# Editing a minibinder against a bacterial DUF4258 domain-containing protein

Target, a bacterial DUF4258 domain-containing protein or one domain of it: MIFLSSYGWRTNVNIKDIKDRILNGEYEFRKHALERASSRGINPFEIKEALLEGEIIESYPDDPRGSSCLIYGKSRKGKNLHIVCGLAHNIVWIITAYEPSEKEWINYRRRRE

Starting minibinder, 64 residues: QREYSEAELLILVDALVEGDSSSRREVAKIYRKMSREDKELFKELFREYAGENGDEELYREVLQ

In silico complex, binder last:
């Protein structure tokens, strides 16, 4: 079941839907997201690879546009990535990507606290 | 004391920069109630996300 916010951002997102969209080229980077990833040494192919092998590890229902989520995945060469995205207008929108710190994350999936 | 993760703050920054006026107002409300530490990190991420010159006017309209 799909529910849309007034902004059109989906409030219930699952990993299969995200992967299907990525495979079909139905994804975009939010403003400056690619530039920020590049400054961190992360290229868009690594982001795509990580999304295709990824799992949702957190959901952010408080996003005023609708729900966004945090995905953990690994690039083909083994780089561990966190990718924040949402789904609007049948497009996966990539908000940011980074390499998770082991100081903050256990097994890249659970927050240390 | 920090109450928001960096990912959560970036989501809000993105909503501020890319969202409609309703989303911007909601982010502004959340920002005003943030702790000092969260506000400082939000502003730092905003500058990184938005670029120094492109969104300064938006910053002044919403976060001041």
């Amino acid at each position: 079941m799909i529910f849309l916010s007034s902004y059109g951002w989906r409030t219930n997102v699952n990993i299969k839907d995200i992967k299907d969209r990525i495979l079909n080229g139905e994804y975009e980077f939010r403003k400056h997201a690619l530039e920020r990833a590049s400054s961190r040494g992360i290229n868009p192919f690594e982001i795509k690879e990580a999304l295709l092998e990824g799992e949702i590890i957190e959901s952010y229902p408080d996003d005023p546009r609708g729900s966004s989520c945090l995905i953990y995945g690994k690039s083909r060469k083994g780089k561990n990535l966190h990718i924040v995205c949402g789904l609007a207008h049948n497009i996966v929108w990539i908000i940011t990507a980074y390499e998770p710190s082991e100081k903050e994350w256990i097994n890249y999936r659970r927050r240390r606290e | 004391q920090r109450e928001y993760s960096e990912a959560e703050l970036l989501i809000l920054v993105d909503a501020l920069v890319e969202g409609d006026s309703s989303s911007r107002r909601e982010v502004a409300k959340i920002y005003r109630k943030m702790s000092r530490e969260d506000k400082e990190l939000f502003k730092e991420l905003f500058r990184e996300y938005a670029g120094e010159n492109g969104d300064e006017e938006l910053y002044r309209e919403v976060l001041q």

The site on the target comprised His32, Arg36 and Arg40 in helices; Glu58, Tyr60, Ser68, Val84, Ile95 and Thr96 in strands; and Arg30, Asp62, Asp63, Pro64, Arg65 and Arg111 in loops. All structures and binding outcomes described here were computed rather than measured.

Each step edited the baseline, meaning the best design so far, and was compared with it. The first baseline was the starting design, which could not be placed reliably on the target, so its contacts were unknown.

Step 1. Asp14Trp replaced a small acidic side chain in the binder's first helix with a large aromatic one. The edit was predicted to be damaging and was dropped. The variant's position on the target was also uncertain, so the loss of charge and the added bulk were equally possible causes.

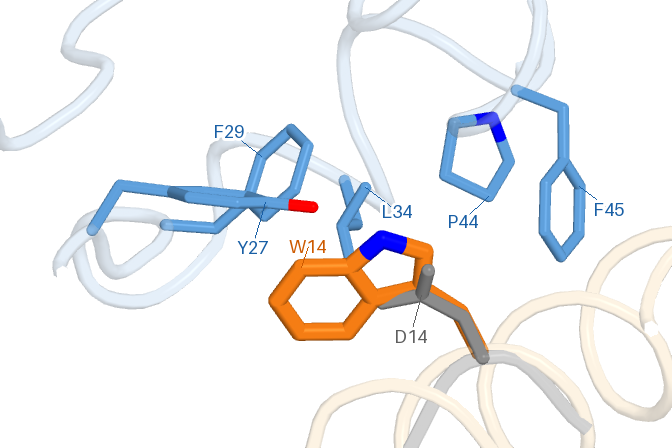
Asp14Trp, with the old binder laid onto the new pose, showing the old side chain in gray, the new one in orange and target Tyr27, Phe29, Leu34, Pro44 and Phe45 in blue. Dashes in these pictures mark polar contacts in a single prediction; some don't hold up in repeat predictions, and the text doesn't count them.

Step 2. Asp14Leu put a nonpolar side chain much closer to aspartate in size at the same position. Predicted affinity was lower, and the baseline stood. No dependable pose emerged, but losses with both leucine and tryptophan suggested that the missing carboxylate mattered more than size.

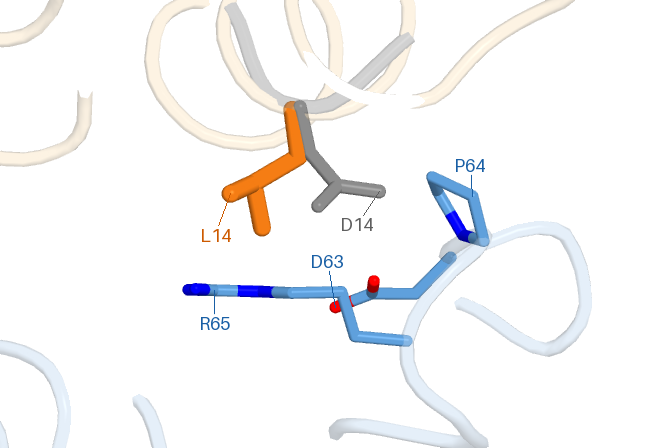
Asp14Leu with target Asp63, Pro64 and Arg65, the old binder overlaid on the new pose.

Step 3. Ile11Lys+Glu48Asp introduced a positive charge at a hydrophobic position in the binder's first helix and shortened an acidic side chain in its third. The pair gave a predicted loss and was discarded. There were no trustworthy contacts to explain it, and neither edit could be blamed alone.

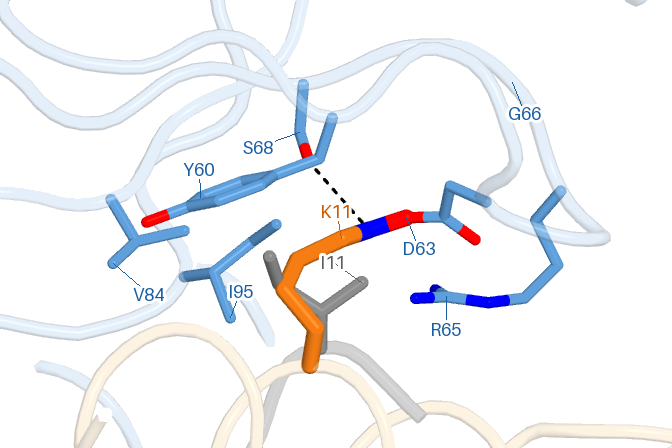
Ile11Lys with target Tyr60, Asp63, Arg65, Ser68, Val84 and Ile95.

Step 4. Ser5Tyr placed an aromatic ring in the loop leading into the binder's first helix. It was predicted to be tolerated, with no clear change, and serine was retained. The tyrosine lay against target Arg111. Aromatic rings often pair well with arginine, but this contact apparently added little.

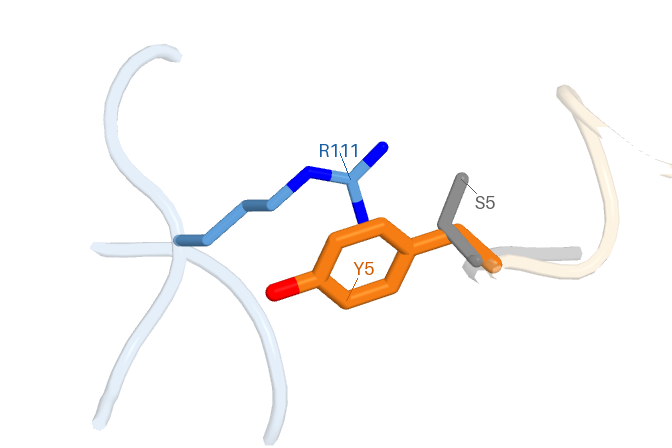
Ser5Tyr beside target Arg111.

Step 5. Leu10Phe exchanged an aliphatic side chain in the first helix for a larger, flat ring. Predicted affinity stayed about level, and the edit was not adopted. The phenylalanine rested against target Arg36, Ile95 and Thr96, which suggested that this surface could accommodate a ring without particularly rewarding one.

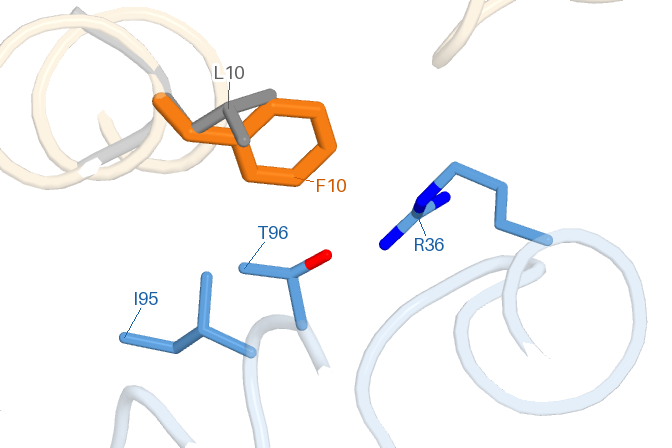
Leu10Phe with target Arg36, Ile95 and Thr96.

Step 6. Asp55Ser removed a negative charge from the loop following the binder's third helix. There was neither a predicted gain nor a loss, so the baseline remained. The placement was still unresolved, and the result implied only that this charge mattered little in the starting design.

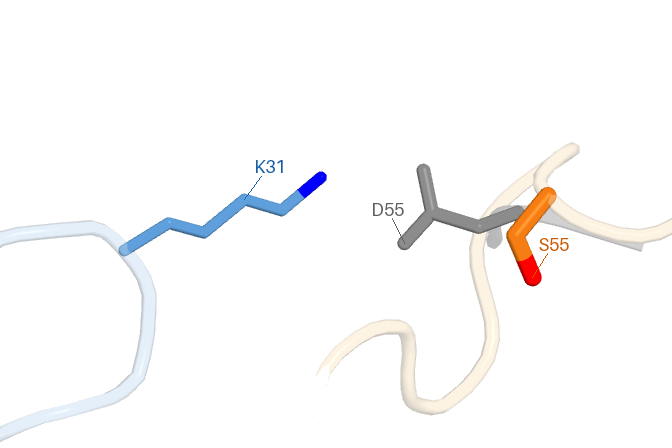
Asp55Ser with target Lys31.

Step 7. Ala15Ser added a hydroxyl to a small side chain in the first helix. A predicted loss followed, and alanine stayed. No reliable complex was available to account for it, although serine's greater polarity and weaker preference for helices were both plausible contributors.

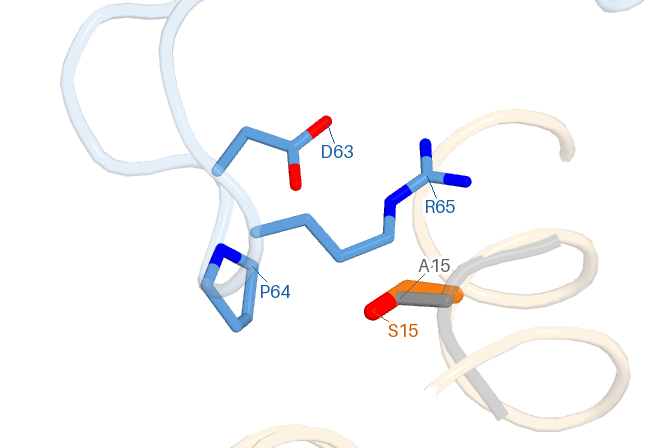
Ala15Ser with target Asp63, Pro64 and Arg65.

Step 8. Glu26Phe turned an acidic residue in the binder's second helix into a hydrophobic, aromatic one. This was predicted to be damaging and was set aside. With the binding geometry undetermined, the effect of removing the charge could not be separated from that of adding the ring.

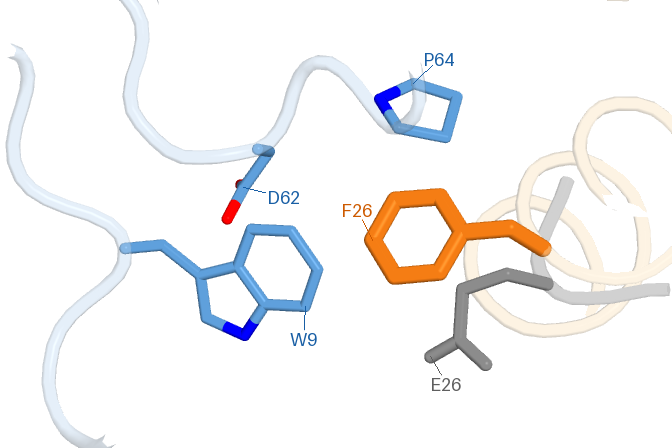
Glu26Phe with target Trp9, Asp62 and Pro64.

Step 9. Asp14Arg+Glu18Thr reversed one negative charge in the first helix and removed another a turn away. Predicted affinity fell below that of the baseline, which was kept. The pose remained doubtful. The result agreed with a preference for aspartate at binder position 14, but the threonine could also have contributed.

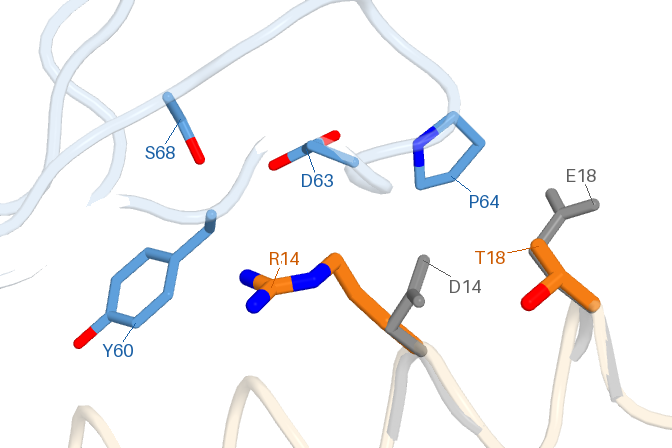
Asp14Arg+Glu18Thr with target Tyr60, Asp63, Pro64 and Ser68, the old binder overlaid on the new pose.

Step 10. Leu41Met substituted a more flexible hydrophobic side chain in the third helix. The edit was predicted to be tolerated but offered no advantage, and it was not carried forward. The variant had no well-defined position on the target; the similar size and character of the two residues may explain the neutral result.

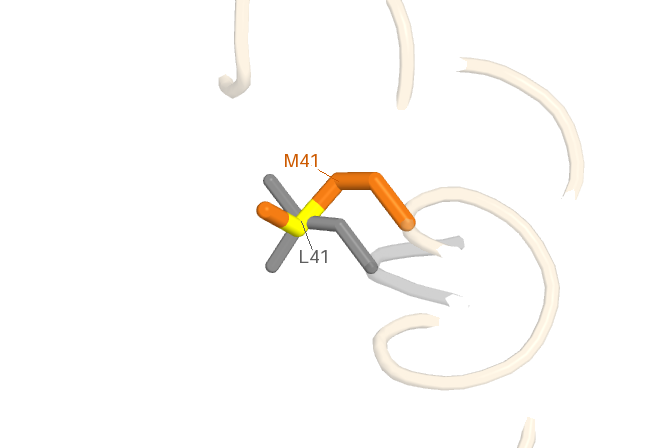
Leu41Met, with no target residue near enough to be drawn.

Step 11. Asp14Ile+Ala15Leu gave two adjacent positions in the first helix bulky nonpolar side chains. The outcome was a predicted loss, and neither was kept. Contacts again could not be assigned. Every variant lacking binder Asp14 had so far fared worse, though here the enlargement of Ala15 was another possible cause.

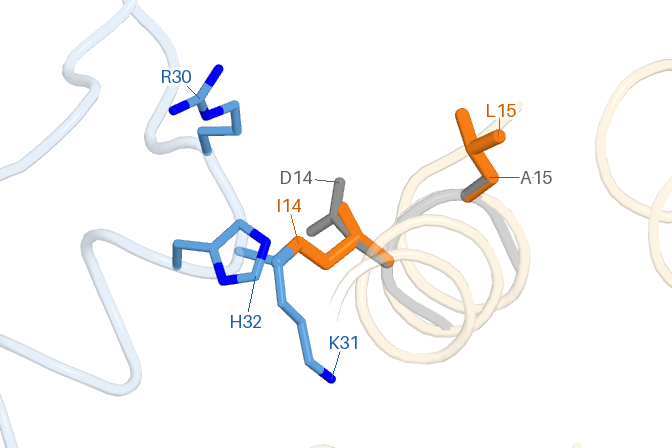
Asp14Ile+Ala15Leu with target Arg30, Lys31 and His32, the old binder overlaid on the new pose.

Step 12. Ser23Asp added a negative charge early in the second helix, where the serine had no established contacts. It was predicted to be advantageous, and the variant became the baseline. The binder now had a defined pose, with Asp23 against target Pro64 and Arg65. A carboxylate near arginine was probably favorable electrostatically, although no salt bridge was identified. Aspartate also tends to stabilize the beginning of a helix, which may have helped.

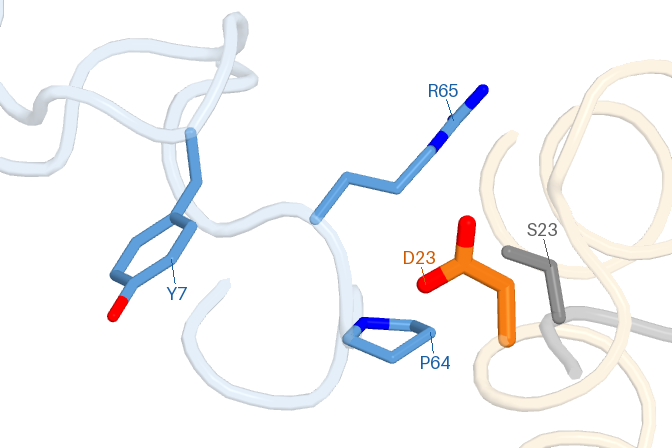
Ser23Asp with target Tyr7, Pro64 and Arg65.

Step 13. Ile11Val shortened a first-helix side chain by one carbon. The isoleucine had contacted target Tyr60, Asp63, Ser68 and Val84 and shared a backbone hydrogen bond with Arg65. Predicted affinity was higher, and Val11 joined Asp23 in the baseline. Valine preserved these interactions except the one with Val84. The smaller branched side chain may have fitted a tight space more comfortably, but the contacts alone did not explain the improvement.

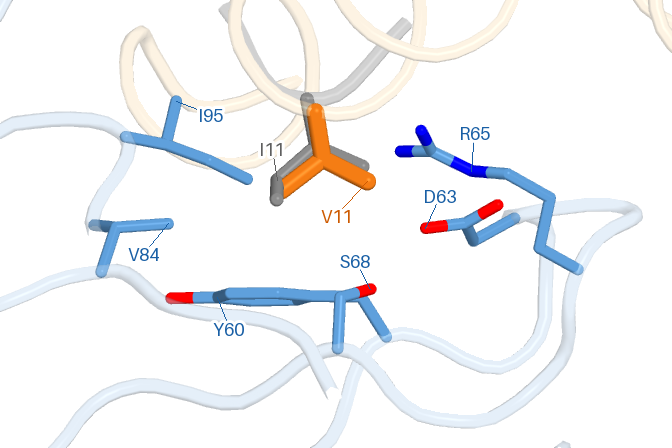
Ile11Val with target Tyr60, Asp63, Arg65, Ser68, Val84 and Ile95.

Step 14. Asp14Glu+Val27Leu lengthened two side chains while preserving their chemistry. Binder Asp14 had formed salt bridges with target Arg30 and Arg65 and lain against Arg30 and Ile95, while Val27, in the second helix, had touched target Pro64. The predicted loss was large, and both edits were rejected. The binder could no longer be placed with confidence. Glutamate may have carried the charge out of position between the arginines, or leucine may have crowded the proline; the step did not distinguish the two.

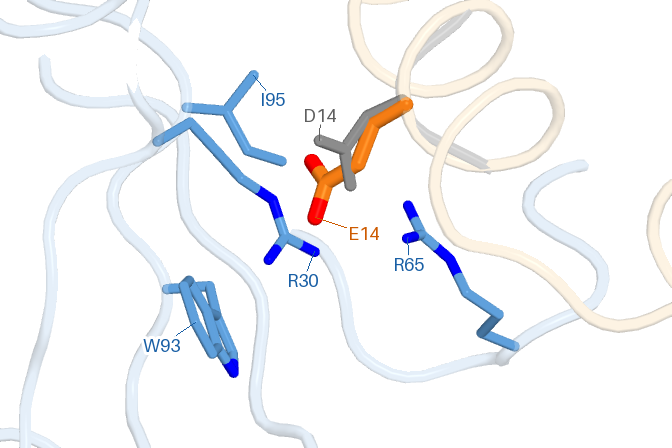
Asp14Glu with target Arg30, Arg65, Trp93 and Ile95, the variant overlaid on the earlier design's pose.

Step 15. Ser5Tyr+Tyr49Gln added a ring to the binder's opening loop and removed one from its third helix. Ser5 had hydrogen-bonded to target Arg111, and Tyr49 had rested on target His32 and shared a backbone hydrogen bond with it. The combination was predicted to be severely damaging, leaving the baseline unchanged. Tyr5 lay against Arg111 without the hydrogen bond, and Gln49 only grazed target Lys31, His32 and Arg36. Elsewhere, binder Tyr4 lost its hydrogen bond to target Asp62, and binder Asp23 lost contact with target Arg65. The neutral result of step 4 pointed toward Tyr49Gln as the cause, but Ser5Tyr had been tested there on a different baseline.

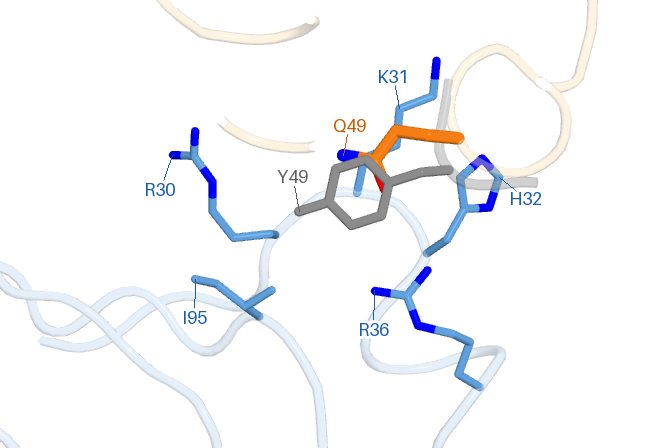
Tyr49Gln with target Arg30, Lys31, His32, Arg36 and Ile95.

Step 16. Glu48Asp+Tyr49Phe shortened an acid and removed the neighboring hydroxyl in the third helix. Glu48 had made only marginal contact with target Arg36, whereas Tyr49 had engaged target His32. Predicted affinity was much lower, and the pair was discarded. Asp48 had no consistent partner, and Phe49 merely brushed target Lys31, His32 and Arg36. A ring at position 49 thus seemed insufficient to hold this region in place. Either edit could have been responsible, and Glu48Asp had also been part of the loss in step 3.

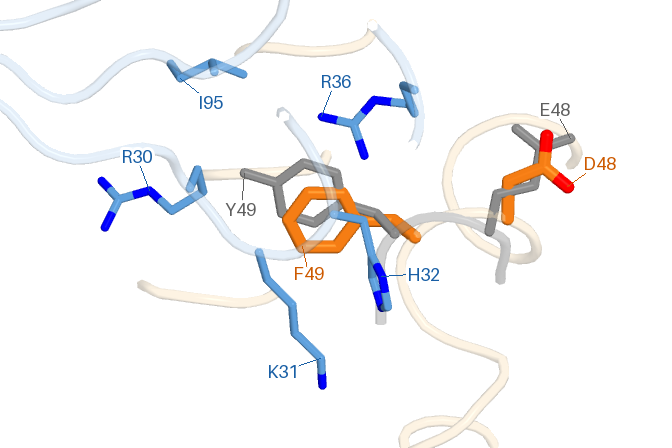
Glu48Asp+Tyr49Phe with target Arg30, Lys31, His32, Arg36 and Ile95.

Step 17. Ala7Pro altered a residue near the start of the first helix that had sat against target Tyr60. It brought a large predicted loss and was dropped. Proline still touched Tyr60 and also reached target Tyr98, but binder Asp23 lost contact with target Arg65, and binder Tyr49 lost its backbone hydrogen bond to target His32. Proline restricts the backbone and lacks an amide hydrogen, so it may have changed how the helix sat and disturbed distant contacts.

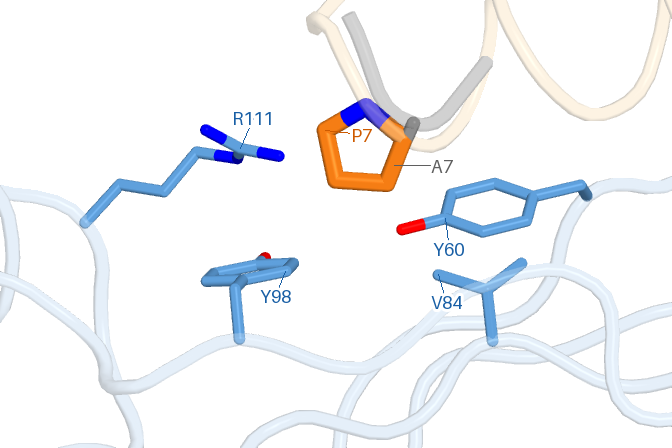
Ala7Pro with target Tyr60, Val84, Tyr98 and Arg111.

Step 18. Glu8Ala+Leu10Ile trimmed an acid to a methyl group and moved a hydrophobic branch closer to the backbone, both in the first helix. Glu8 had contacted target Tyr60, and Leu10 had contacted target Ile95 and Thr96. Together the edits gave a predicted gain and entered the baseline. Ala8 still met Tyr60, while Ile10 retained only Thr96. In the binder's third helix, Glu48 and Tyr49 settled against target Arg36, and Tyr49 exchanged its backbone hydrogen bond to target His32 for a hydrogen bond to target Thr96. The benefit may therefore have come indirectly, from better seating of that helix, and could not be credited to either edit alone.

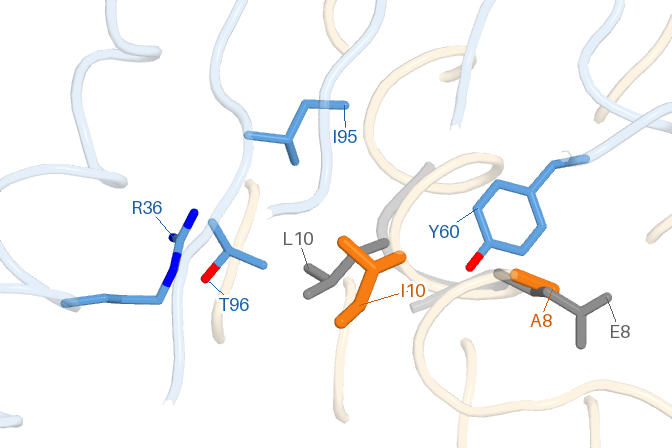
Glu8Ala+Leu10Ile with target Arg36, Tyr60, Ile95 and Thr96.

The best design overall carried Glu8Ala+Leu10Ile+Ile11Val+Ser23Asp: QREYSEAALIVLVDALVEGDSSDRREVAKIYRKMSREDKELFKELFREYAGENGDEELYREVLQ

Its predicted affinity was far higher than that of the starting design, and its interface was modelled with confidence.

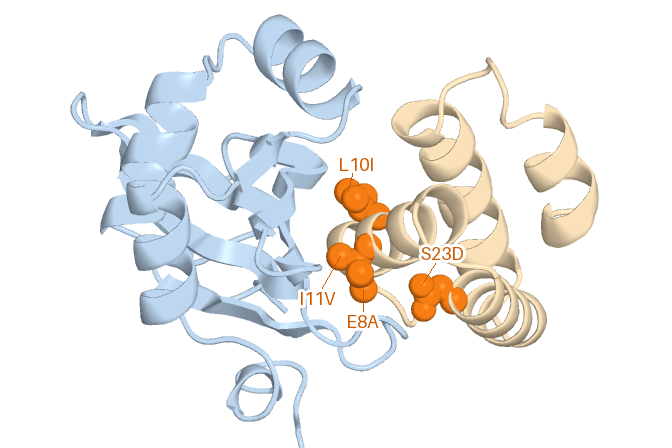
The whole final complex, with the target in pale blue, the binder in pale orange and the side chains that differ from the start as orange spheres.

For this target, the predictions favored a first helix with compact nonpolar side chains facing the strands. Binder Ala7, Ala8 and Val11 met target Tyr60, Val11 also reached target Asp63 and Ser68, and Ile10 met target Thr96. The target loop from Asp62 to Arg65 was covered by binder Leu12, Ala15, Asp23, Glu26, Val27 and Ile30.

They also favored acidic side chains beside the target's arginines. Binder Asp14 formed salt bridges with Arg30 and Arg65, Glu18 lay against Arg30, Asp23 against Arg65, and Glu48 touched Arg36 while forming a salt bridge with Arg40. Hydroxyl-bearing residues completed the modelled interface, with binder Tyr4, Ser5 and Tyr49 hydrogen-bonding to target Asp62, Arg111 and Thr96, respectively. Several of these positions were never varied alone, so their preferences rested mainly on the modelled contacts.

The predictions argued against replacing binder Asp14, and against proline at position 7, serine at 15 or phenylalanine at 26. On the weaker evidence of paired edits, they also disfavored lysine at 11, leucine at 27, a shorter acid at 48 and replacement of Tyr49. Added aromatic bulk brought no predicted gain wherever it was tried; the favored changes were a well-placed negative charge and modest trimming or reshaping along the first helix.